The binder covers a largely hydrophobic stretch of beta strands on its target, along with neighbouring loops and short helical segments. The target is a ChrR-like cupin domain-containing protein from Pseudomonadota, and the binder is a 64-residue minibinder that lays two helices across this surface.

Target sequence: MKPALIEKIVDFGALDWEHPPHFDEGIDQVVLVDTLDEHAKRGMRTRIVRFAPGRGTLVPFVHDYHEEVYLITGDQSRYDVGSQVRFETYQPGSYFVRPAGTPHGPLCSDAGCLLLEIHYYGHREDAR

Starting binder sequence: NKLERQIKSFIEIVSNLVELIIKELEKENEKTGDEKRTKRRIKKVRKIGKRIIYMHIMDVIEQQ

Predicted structure:
């Protein structure tokens, strides 16, 4: 746990952002809880993900844990990397439920965005 | 004890996150004036927060 996060959250910019080596350029995270164990197929992860303006992921994702995502601020689009066409654009308050094994993305953000991401194994409520 | 402190600390973190998100939604409402949409989104964020807390508590119990 990060006690400073509890006492000092006054804006998202002040959080302890990190850029893991496998993240696309301009995309970073703050991990709040990470007990996800892909070997044991158990646990959960809660994190905030930030896209800088004009940044996106380059390839689709798929994973064996469930994912729920809440778009906090900004925009996010499904897009074609080559043509840069946006197929579908989402607004703040959008909520995505992606059951394990569901391919998704690539995703980009024109204005930049903040996402709340929840990963978990085990039981979940209705995906749709 | 350690388990109880861990759970309490996580509840505080998630509660603070939920309030930060609500502040952003209220800022957006000041620009749009769409109070019905804002209330609906606040209700949703609070539900998500409770769900995160529940999942963490279950995860901790399962590890016992």
């Amino acid at each position: 746990m990060k006690p400073a996060l509890i006492e000092k959250i006054v804006d998202f910019g002040a959080l302890d952002w990190e850029h893991p080596p496998h993240f696309d350029e301009g995309i970073d995270q703050v991990v709040l809880v990470d007990t996800l164990d892909e070997h044991a197929k158990r646990g959960m992860r809660t994190r905030i993900v930030r896209f800088a303006p004009g940044r996106g992921t380059l390839v689709p994702f798929v994973h064996d844990y469930h994912e729920e995502v809440y778009l906090i601020t900004g925009d996010q689009s499904r897009y074609d990397v080559g043509s840069q066409v946006r197929f579908e654009t989402y607004q703040p308050g959008s909520y995505f439920v992606r059951p394990a094994g569901t391919p998704h993305g690539p995703l980009c953000s024109d204005a930049g965005c903040l996402l709340l991401e929840i990963h978990y194994y085990g039981h979940r409520e209705d995906a749709r | 004890n350690k388990l109880e402190r861990q759970i309490k600390s996580f509840i505080e973190i998630v509660s603070n996150l939920v309030e930060l998100i609500i502040k952003e939604l209220e800022k957006e409402n000041e620009k749009t004036g769409d109070e019905k949409r804002t209330k609906r989104r606040i209700k949703k964020v609070r539900k998500i927060g409770k769900r995160i807390i529940y999942m963490h508590i279950m995860d901790v119990i399962e590890q016992q």

Nothing here is measured in an experiment: all structures and effects on binding are computed. Each variant is made from the running best and compared with it, beginning with the starting binder.

## Variant 1: position 59

Problem: If we mutate binder aspartate 59 to leucine, should we expect an improvement?

Solution: No, expect a decline. Asp59, on helix 2, hydrogen-bonds to target Thr35. Leucine's side chain cannot make that bond, which may be why the variant has no reliable placement on the target.

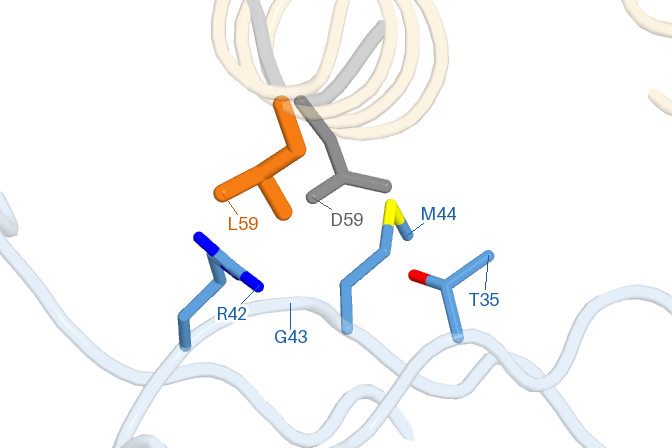
Aspartate 59 to leucine, overlaid on the earlier pose, with the old side chain gray, the new one orange, and target Thr35, Arg42, Gly43 and Met44 blue. In every panel, a dashed line is a polar contact in that particular model; a bond that most other predictions lack is treated as absent in the text.

## Variant 2: position 21

Problem: Does mutating isoleucine 21 to leucine lose or gain predicted affinity?

Solution: Neither, so Ile21 stays. On helix 1, it rests against target Ile72. Leucine also reaches target Pro92 and Gly93, but the binder shifts and helix 2 gives up some contact with target Tyr70 and Tyr95, so gains and losses may cancel.

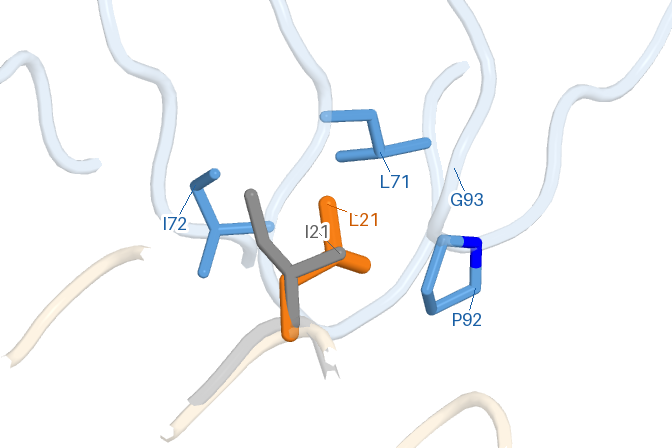
Isoleucine 21 to leucine, overlaid on the new pose, near target Ile72, Pro92 and Gly93.

## Variant 3: position 59

Problem: Is aspartate 59 to asparagine best sorted as stronger, weaker or unchanged?

Solution: Far weaker, by prediction, with no dependable bound arrangement. Asparagine is similar in size and can still hydrogen-bond, so the negative charge may matter near target Thr35.

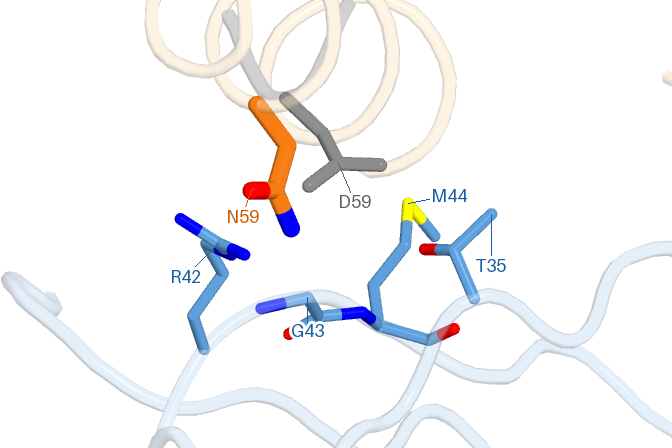
Aspartate 59 to asparagine, overlaid on the earlier pose, near target Thr35, Arg42 and Met44.

## Variant 4: position 48

Problem: With binder isoleucine 48 mutated to phenylalanine, is binding expected to be less or more avid?

Solution: About equally avid in the prediction, so isoleucine stays. The ring keeps this helix 2 position against target Tyr70 and Tyr95 and adds Glu68, Leu116 and Ile118. Possibly offsetting this, binder Lys44 leaves target Tyr95 and binder Arg51 loses its hydrogen bond to target Tyr120.

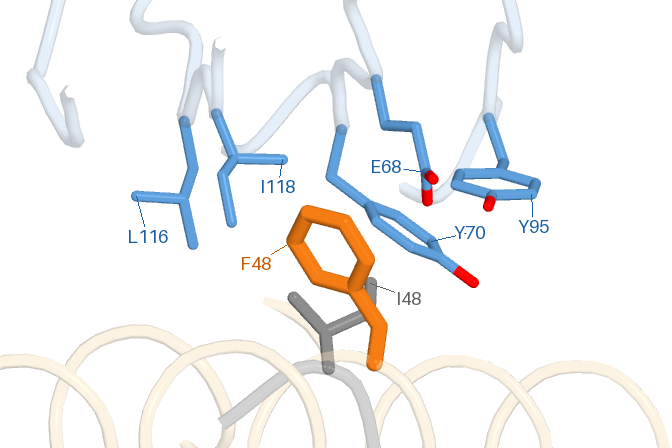
Isoleucine 48 to phenylalanine among target Glu68, Tyr70, Tyr95, Leu116 and Ile118.

## Variant 5: position 56

Problem: Would histidine 56 to tryptophan make the binder hold on more firmly?

Solution: No, the predicted hold is about the same, and histidine stays. On helix 2, His56 grazes target Val33 and Met44, whereas tryptophan presses against both and reaches Met1. However, binder Ile13 leaves target Leu32, and the bond from binder Arg51 to target Tyr120 breaks.

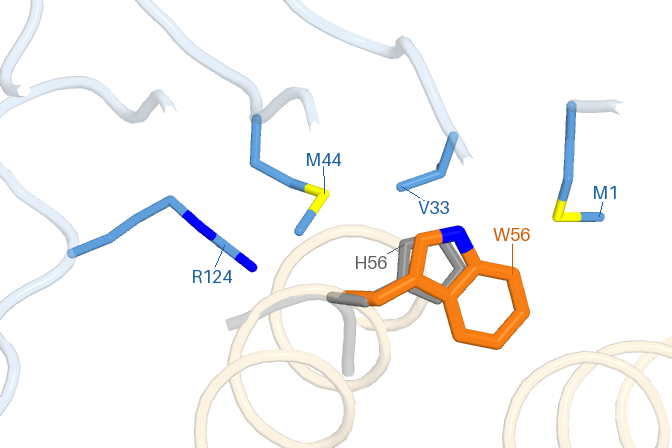
Histidine 56 to tryptophan beside target Met1, Val33 and Met44.

## Variant 6: position 16

Problem: If we mutate asparagine 16 to valine, should the binder improve?

Solution: No, a decline is expected. Asn16 only brushes target Ile9, so its contacts do not explain why the variant cannot be placed with confidence. Valine's branched side chain may sit poorly at this point in helix 1.

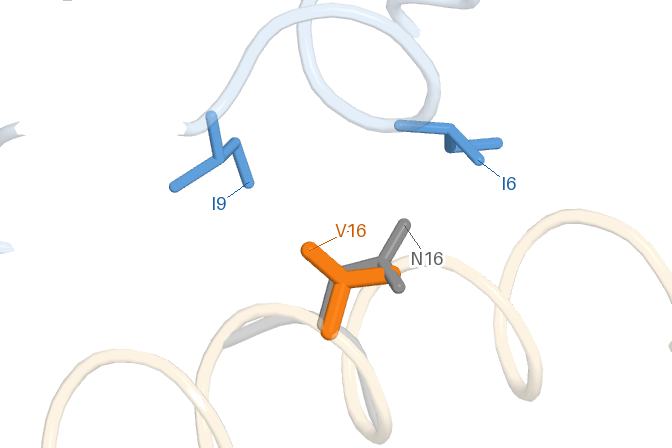
Asparagine 16 to valine, overlaid on the earlier pose, near target Ile6 and Ile9.

## Variant 7: position 51

Problem: Does arginine 51 to methionine lose or gain computed affinity relative to the running best?

Solution: It loses heavily in the prediction, and its bound position is uncertain. Arg51, on helix 2, forms a salt bridge with target Glu68 and a hydrogen bond with target Tyr120. Methionine is long but uncharged, so losing these polar contacts is the likely cause.

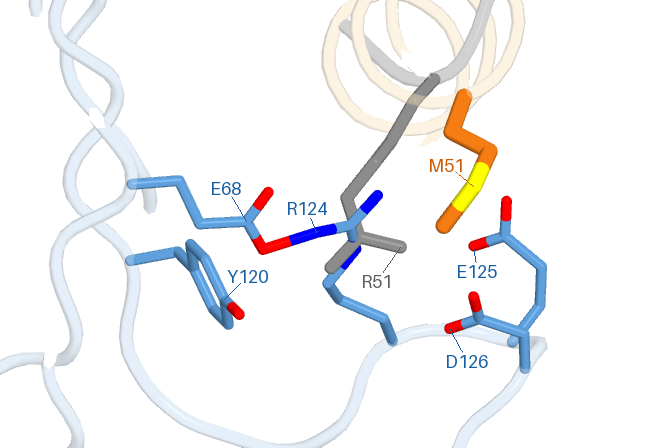
Arginine 51 to methionine beside target Glu68 and Tyr120.

## Variant 8: position 28

Problem: Where does glutamate 28 to lysine belong: stronger binder, weaker binder or no change?

Solution: It is a far weaker binder as modelled, with no trustworthy placement. Glu28, on helix 1, has no lasting target contact, so the contacts offer no explanation. Reversing its charge might disturb a binder already rich in lysine and arginine.

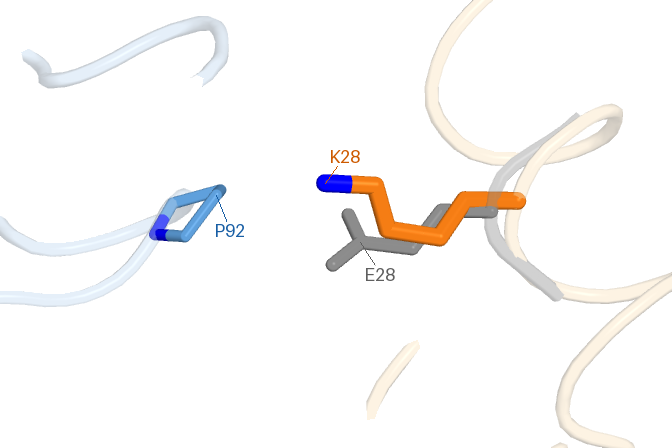
Glutamate 28 to lysine, overlaid on the earlier pose, near target Pro92.

## Variant 9: positions 59 and 62

Problem: Do aspartate 59 to leucine and glutamate 62 to lysine together make predicted binding less or more avid?

Solution: Less avid binding is predicted. On helix 2, Leu59 trades the hydrogen bond to target Thr35 for packing against Met44 and Tyr120, while position 62 goes from skimming target Arg42 to skimming His123. The binder shifts, and its Phe10 leaves target Val33. Leucine 59 also fares worse alone, and adding the lysine does not rescue it.

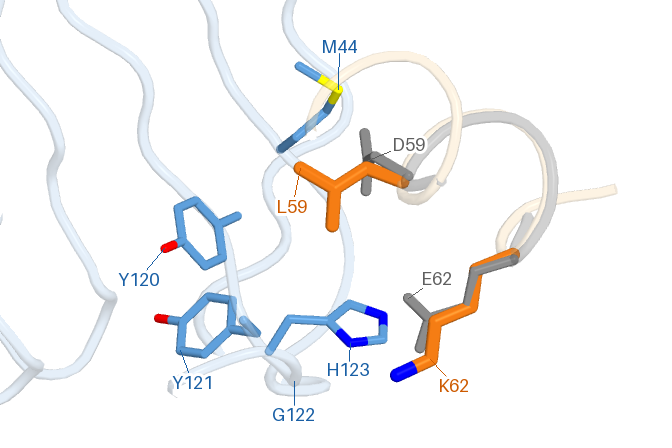
Aspartate 59 to leucine and glutamate 62 to lysine, overlaid on the new pose, near target Met44, Tyr120 and His123.

## Variant 10: position 14

Problem: Would valine 14 to isoleucine give a firmer hold on the target?

Solution: Yes, a far firmer hold is predicted, and this becomes the running best. Val14, on helix 1, has no stable target contact, and isoleucine only just reaches target Thr46. Neighbouring binder Ile13 gains contact with target Pro3 and Val33, suggesting that the extra carbon helps seat the helix. The gain comes even though binder Arg51 loses its bond to target Tyr120.

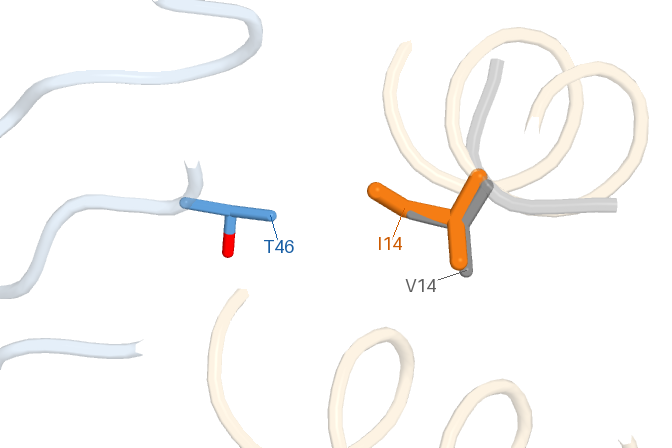
Valine 14 to isoleucine beside target Thr46.

## Variant 11: position 48

Problem: If we mutate binder isoleucine 48 to lysine, should we expect an improvement?

Solution: No, expect a steep decline. Lysine still lies against target Tyr70 and Tyr95, but the binder shifts and its Ile13 loses target Pro3 and Val33. Since phenylalanine is tolerated here, the likely trouble is placing a charge against a hydrophobic patch.

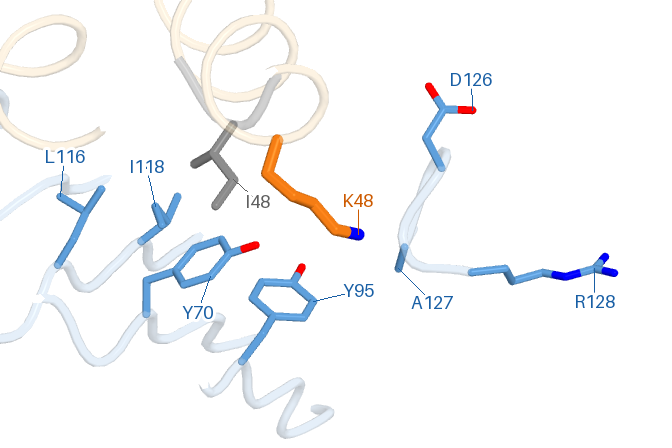
Isoleucine 48 to lysine among target Tyr70, Tyr95, Leu116 and Ile118.

## Variant 12: position 12

Problem: Is predicted affinity lost or gained with binder glutamate 12 to aspartate?

Solution: Neither, and glutamate stays. On helix 1, Glu12 sits near the like charge of target Glu7, while the shorter aspartate makes no persistent contact. That repulsion appears to cost little.

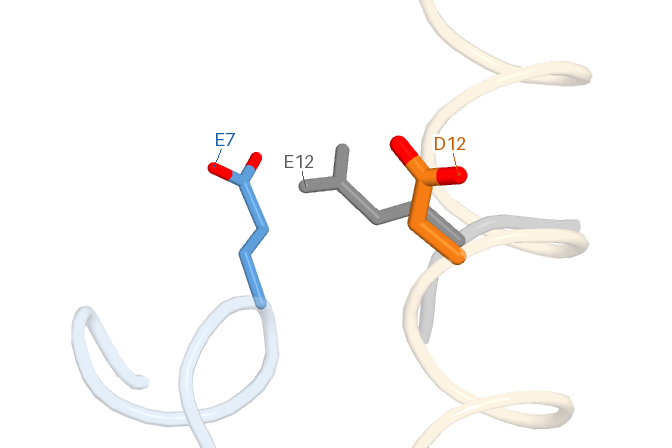
Glutamate 12 to aspartate near target Glu7.

## Variant 13: position 44

Problem: Which bin fits binder lysine 44 to phenylalanine: stronger, weaker or no change?

Solution: Stronger, by prediction, making this the running best. Both side chains lie against target Tyr70 and Tyr95 from helix 2, but an aromatic ring probably fits the tyrosines better than a flexible, charged chain. Binder Leu17 also gains contact with target Leu116.

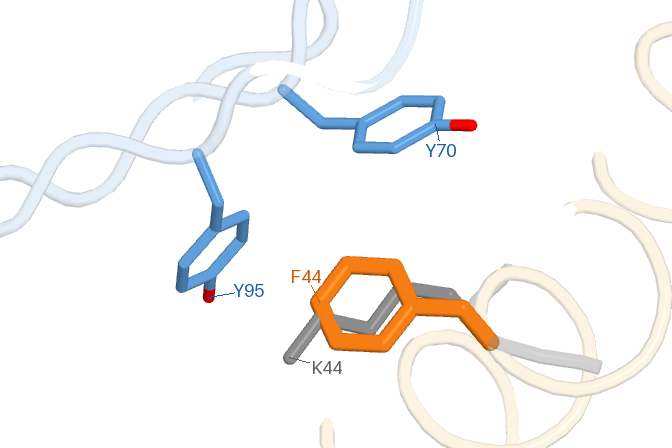
Lysine 44 to phenylalanine beside target Tyr70 and Tyr95.

## Variant 14: positions 25 and 48

Problem: With leucine 25 to isoleucine and isoleucine 48 to leucine, should the binder attach less or more avidly?

Solution: More avidly, as computed, and both mutations join the running best. Position 25, on helix 1, goes from no regular contact to grazing target Tyr70, while position 48 stays against target Tyr70 and Tyr95. Binder Glu28 now meets target Pro92, and binder Arg37 replaces Arg41 in hydrogen-bonding to that proline's backbone. Neither mutation is tried alone, so the credit cannot be divided.

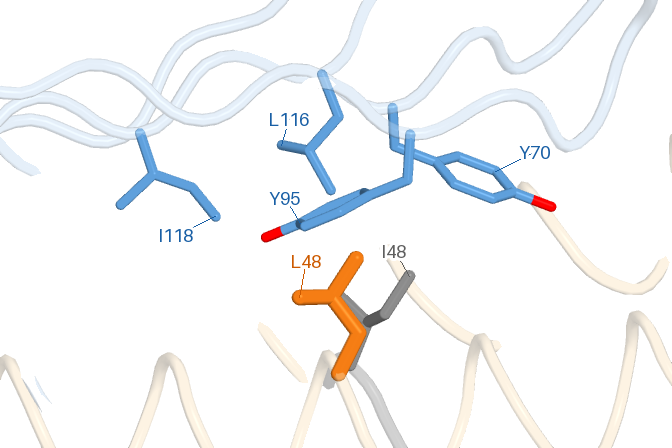
Isoleucine 48 to leucine among target Tyr70, Tyr95, Leu116 and Ile118.

## Variant 15: position 10

Problem: Would phenylalanine 10 to valine tighten the binder's grip?

Solution: No, the modelled grip is much as before, and phenylalanine stays. On helix 1, Phe10 rests on target Val33, which valine hardly reaches, while binder His56 gains contact with target Thr46. The large ring seems dispensable.

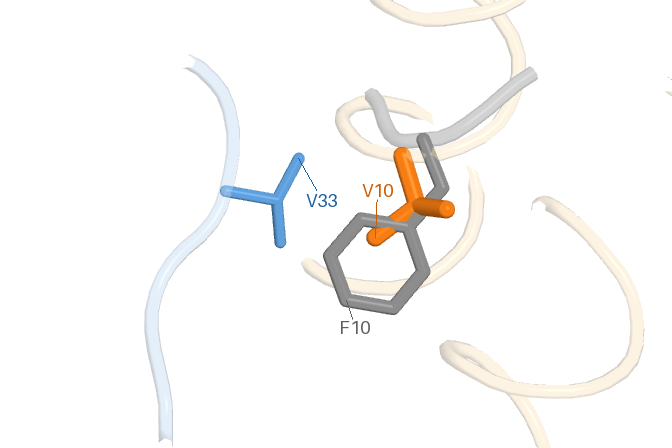
Phenylalanine 10 to valine beside target Val33.

## Variant 16: position 17

Problem: If we mutate leucine 17 to glycine, should the binder improve?

Solution: No, expect no meaningful change, so leucine stays. Glycine gives up this helix 1 position's packing against target Phe12, Leu32, Ile48 and Leu116. Binder Ile14, however, now settles against target Leu32, Val33 and Thr46, which may compensate.

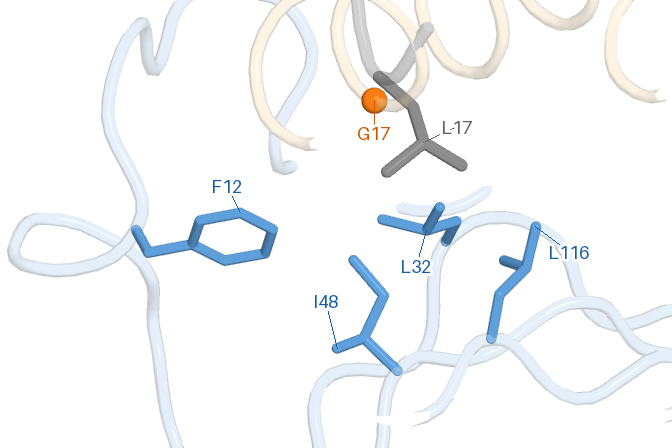
Leucine 17 to glycine among target Phe12, Leu32, Ile48 and Leu116.

## Variant 17: positions 44 and 51

Problem: Does the binder lose or gain predicted affinity with phenylalanine 44 to methionine plus arginine 51 to histidine?

Solution: It loses predicted affinity. Methionine keeps contact with target Tyr95 but not Tyr70, and histidine replaces the salt bridge to target Glu68 with a hydrogen bond. Either mutation, or both, could be responsible.

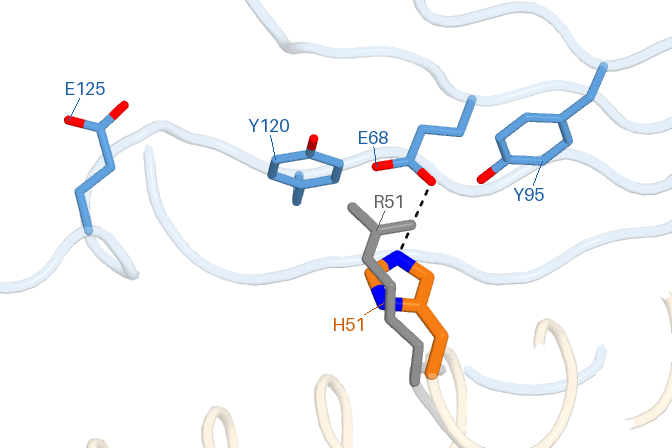
Arginine 51 to histidine near target Glu68, Tyr95 and Tyr120.

## Variant 18: position 16

Problem: Should asparagine 16 to tryptophan be classed as stronger, weaker or unchanged?

Solution: Essentially unchanged in the prediction, so asparagine stays. Asn16 lightly touches target Glu7 and Ile9, whereas tryptophan leans on target Leu15. Perhaps balancing that, binder Glu28 leaves target Pro92 and binder Ile52 leaves target Thr46.

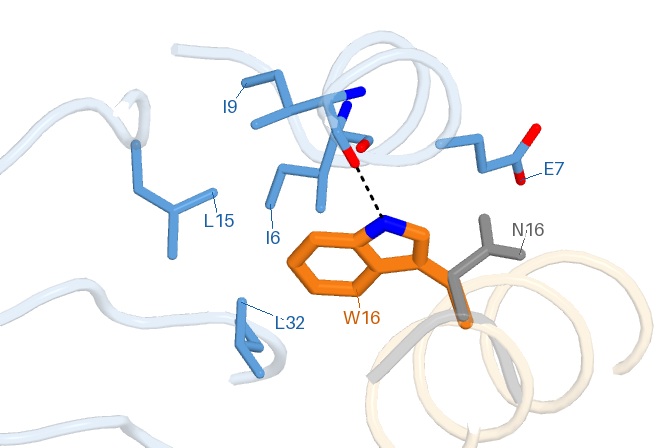
Asparagine 16 to tryptophan near target Glu7, Ile9 and Leu15.

## What the predictions favor

The best design overall is variant 14, predicted to bind far better than the start, with a confidently modelled interface. It carries valine 14 to isoleucine, leucine 25 to isoleucine, lysine 44 to phenylalanine and isoleucine 48 to leucine.

Final binder sequence: NKLERQIKSFIEIISNLVELIIKEIEKENEKTGDEKRTKRRIKFVRKLGKRIIYMHIMDVIEQQ

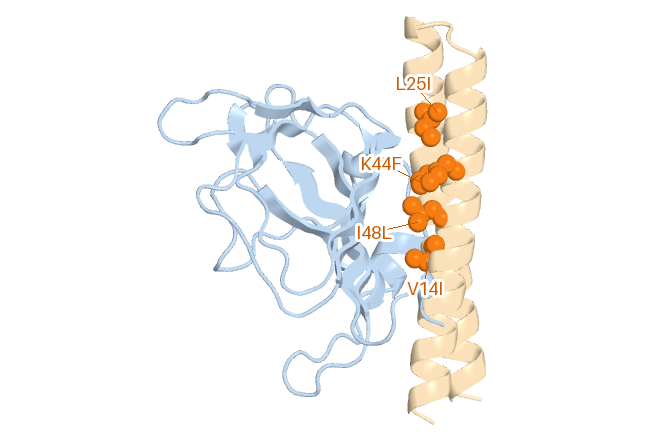
The final complex, with the target pale blue, the binder pale orange and the side chains that differ from the start as orange spheres.

Along helix 1, the predictions favor a hydrophobic face. Binder Ile13, Leu17, Leu20 and Ile21 cover the surface formed by target Val33, Leu32, Phe12 and Ile72. Isoleucine at binder position 14 brings a large predicted gain despite little direct contact, while positions 10 and 17 each tolerate a smaller residue in the final design.

On helix 2, they favor nonpolar side chains over target Tyr70 and Tyr95: phenylalanine at binder position 44, and leucine at 48 in combination with isoleucine at 25 on helix 1. Binder Ile52 and Met55 extend the packing to target Ile118, Met44 and Tyr120. Two charged binder residues appear to anchor this helix, Arg51 through its salt bridge to target Glu68 and Asp59 through its hydrogen bond to target Thr35.

The predictions argue against replacing either anchor, and against lysine at binder position 28 or 48 or valine at 16. Extra bulk alone offers no predicted benefit: tryptophan at 16 or 56 and phenylalanine at 48 each reach new target residues without improving the design.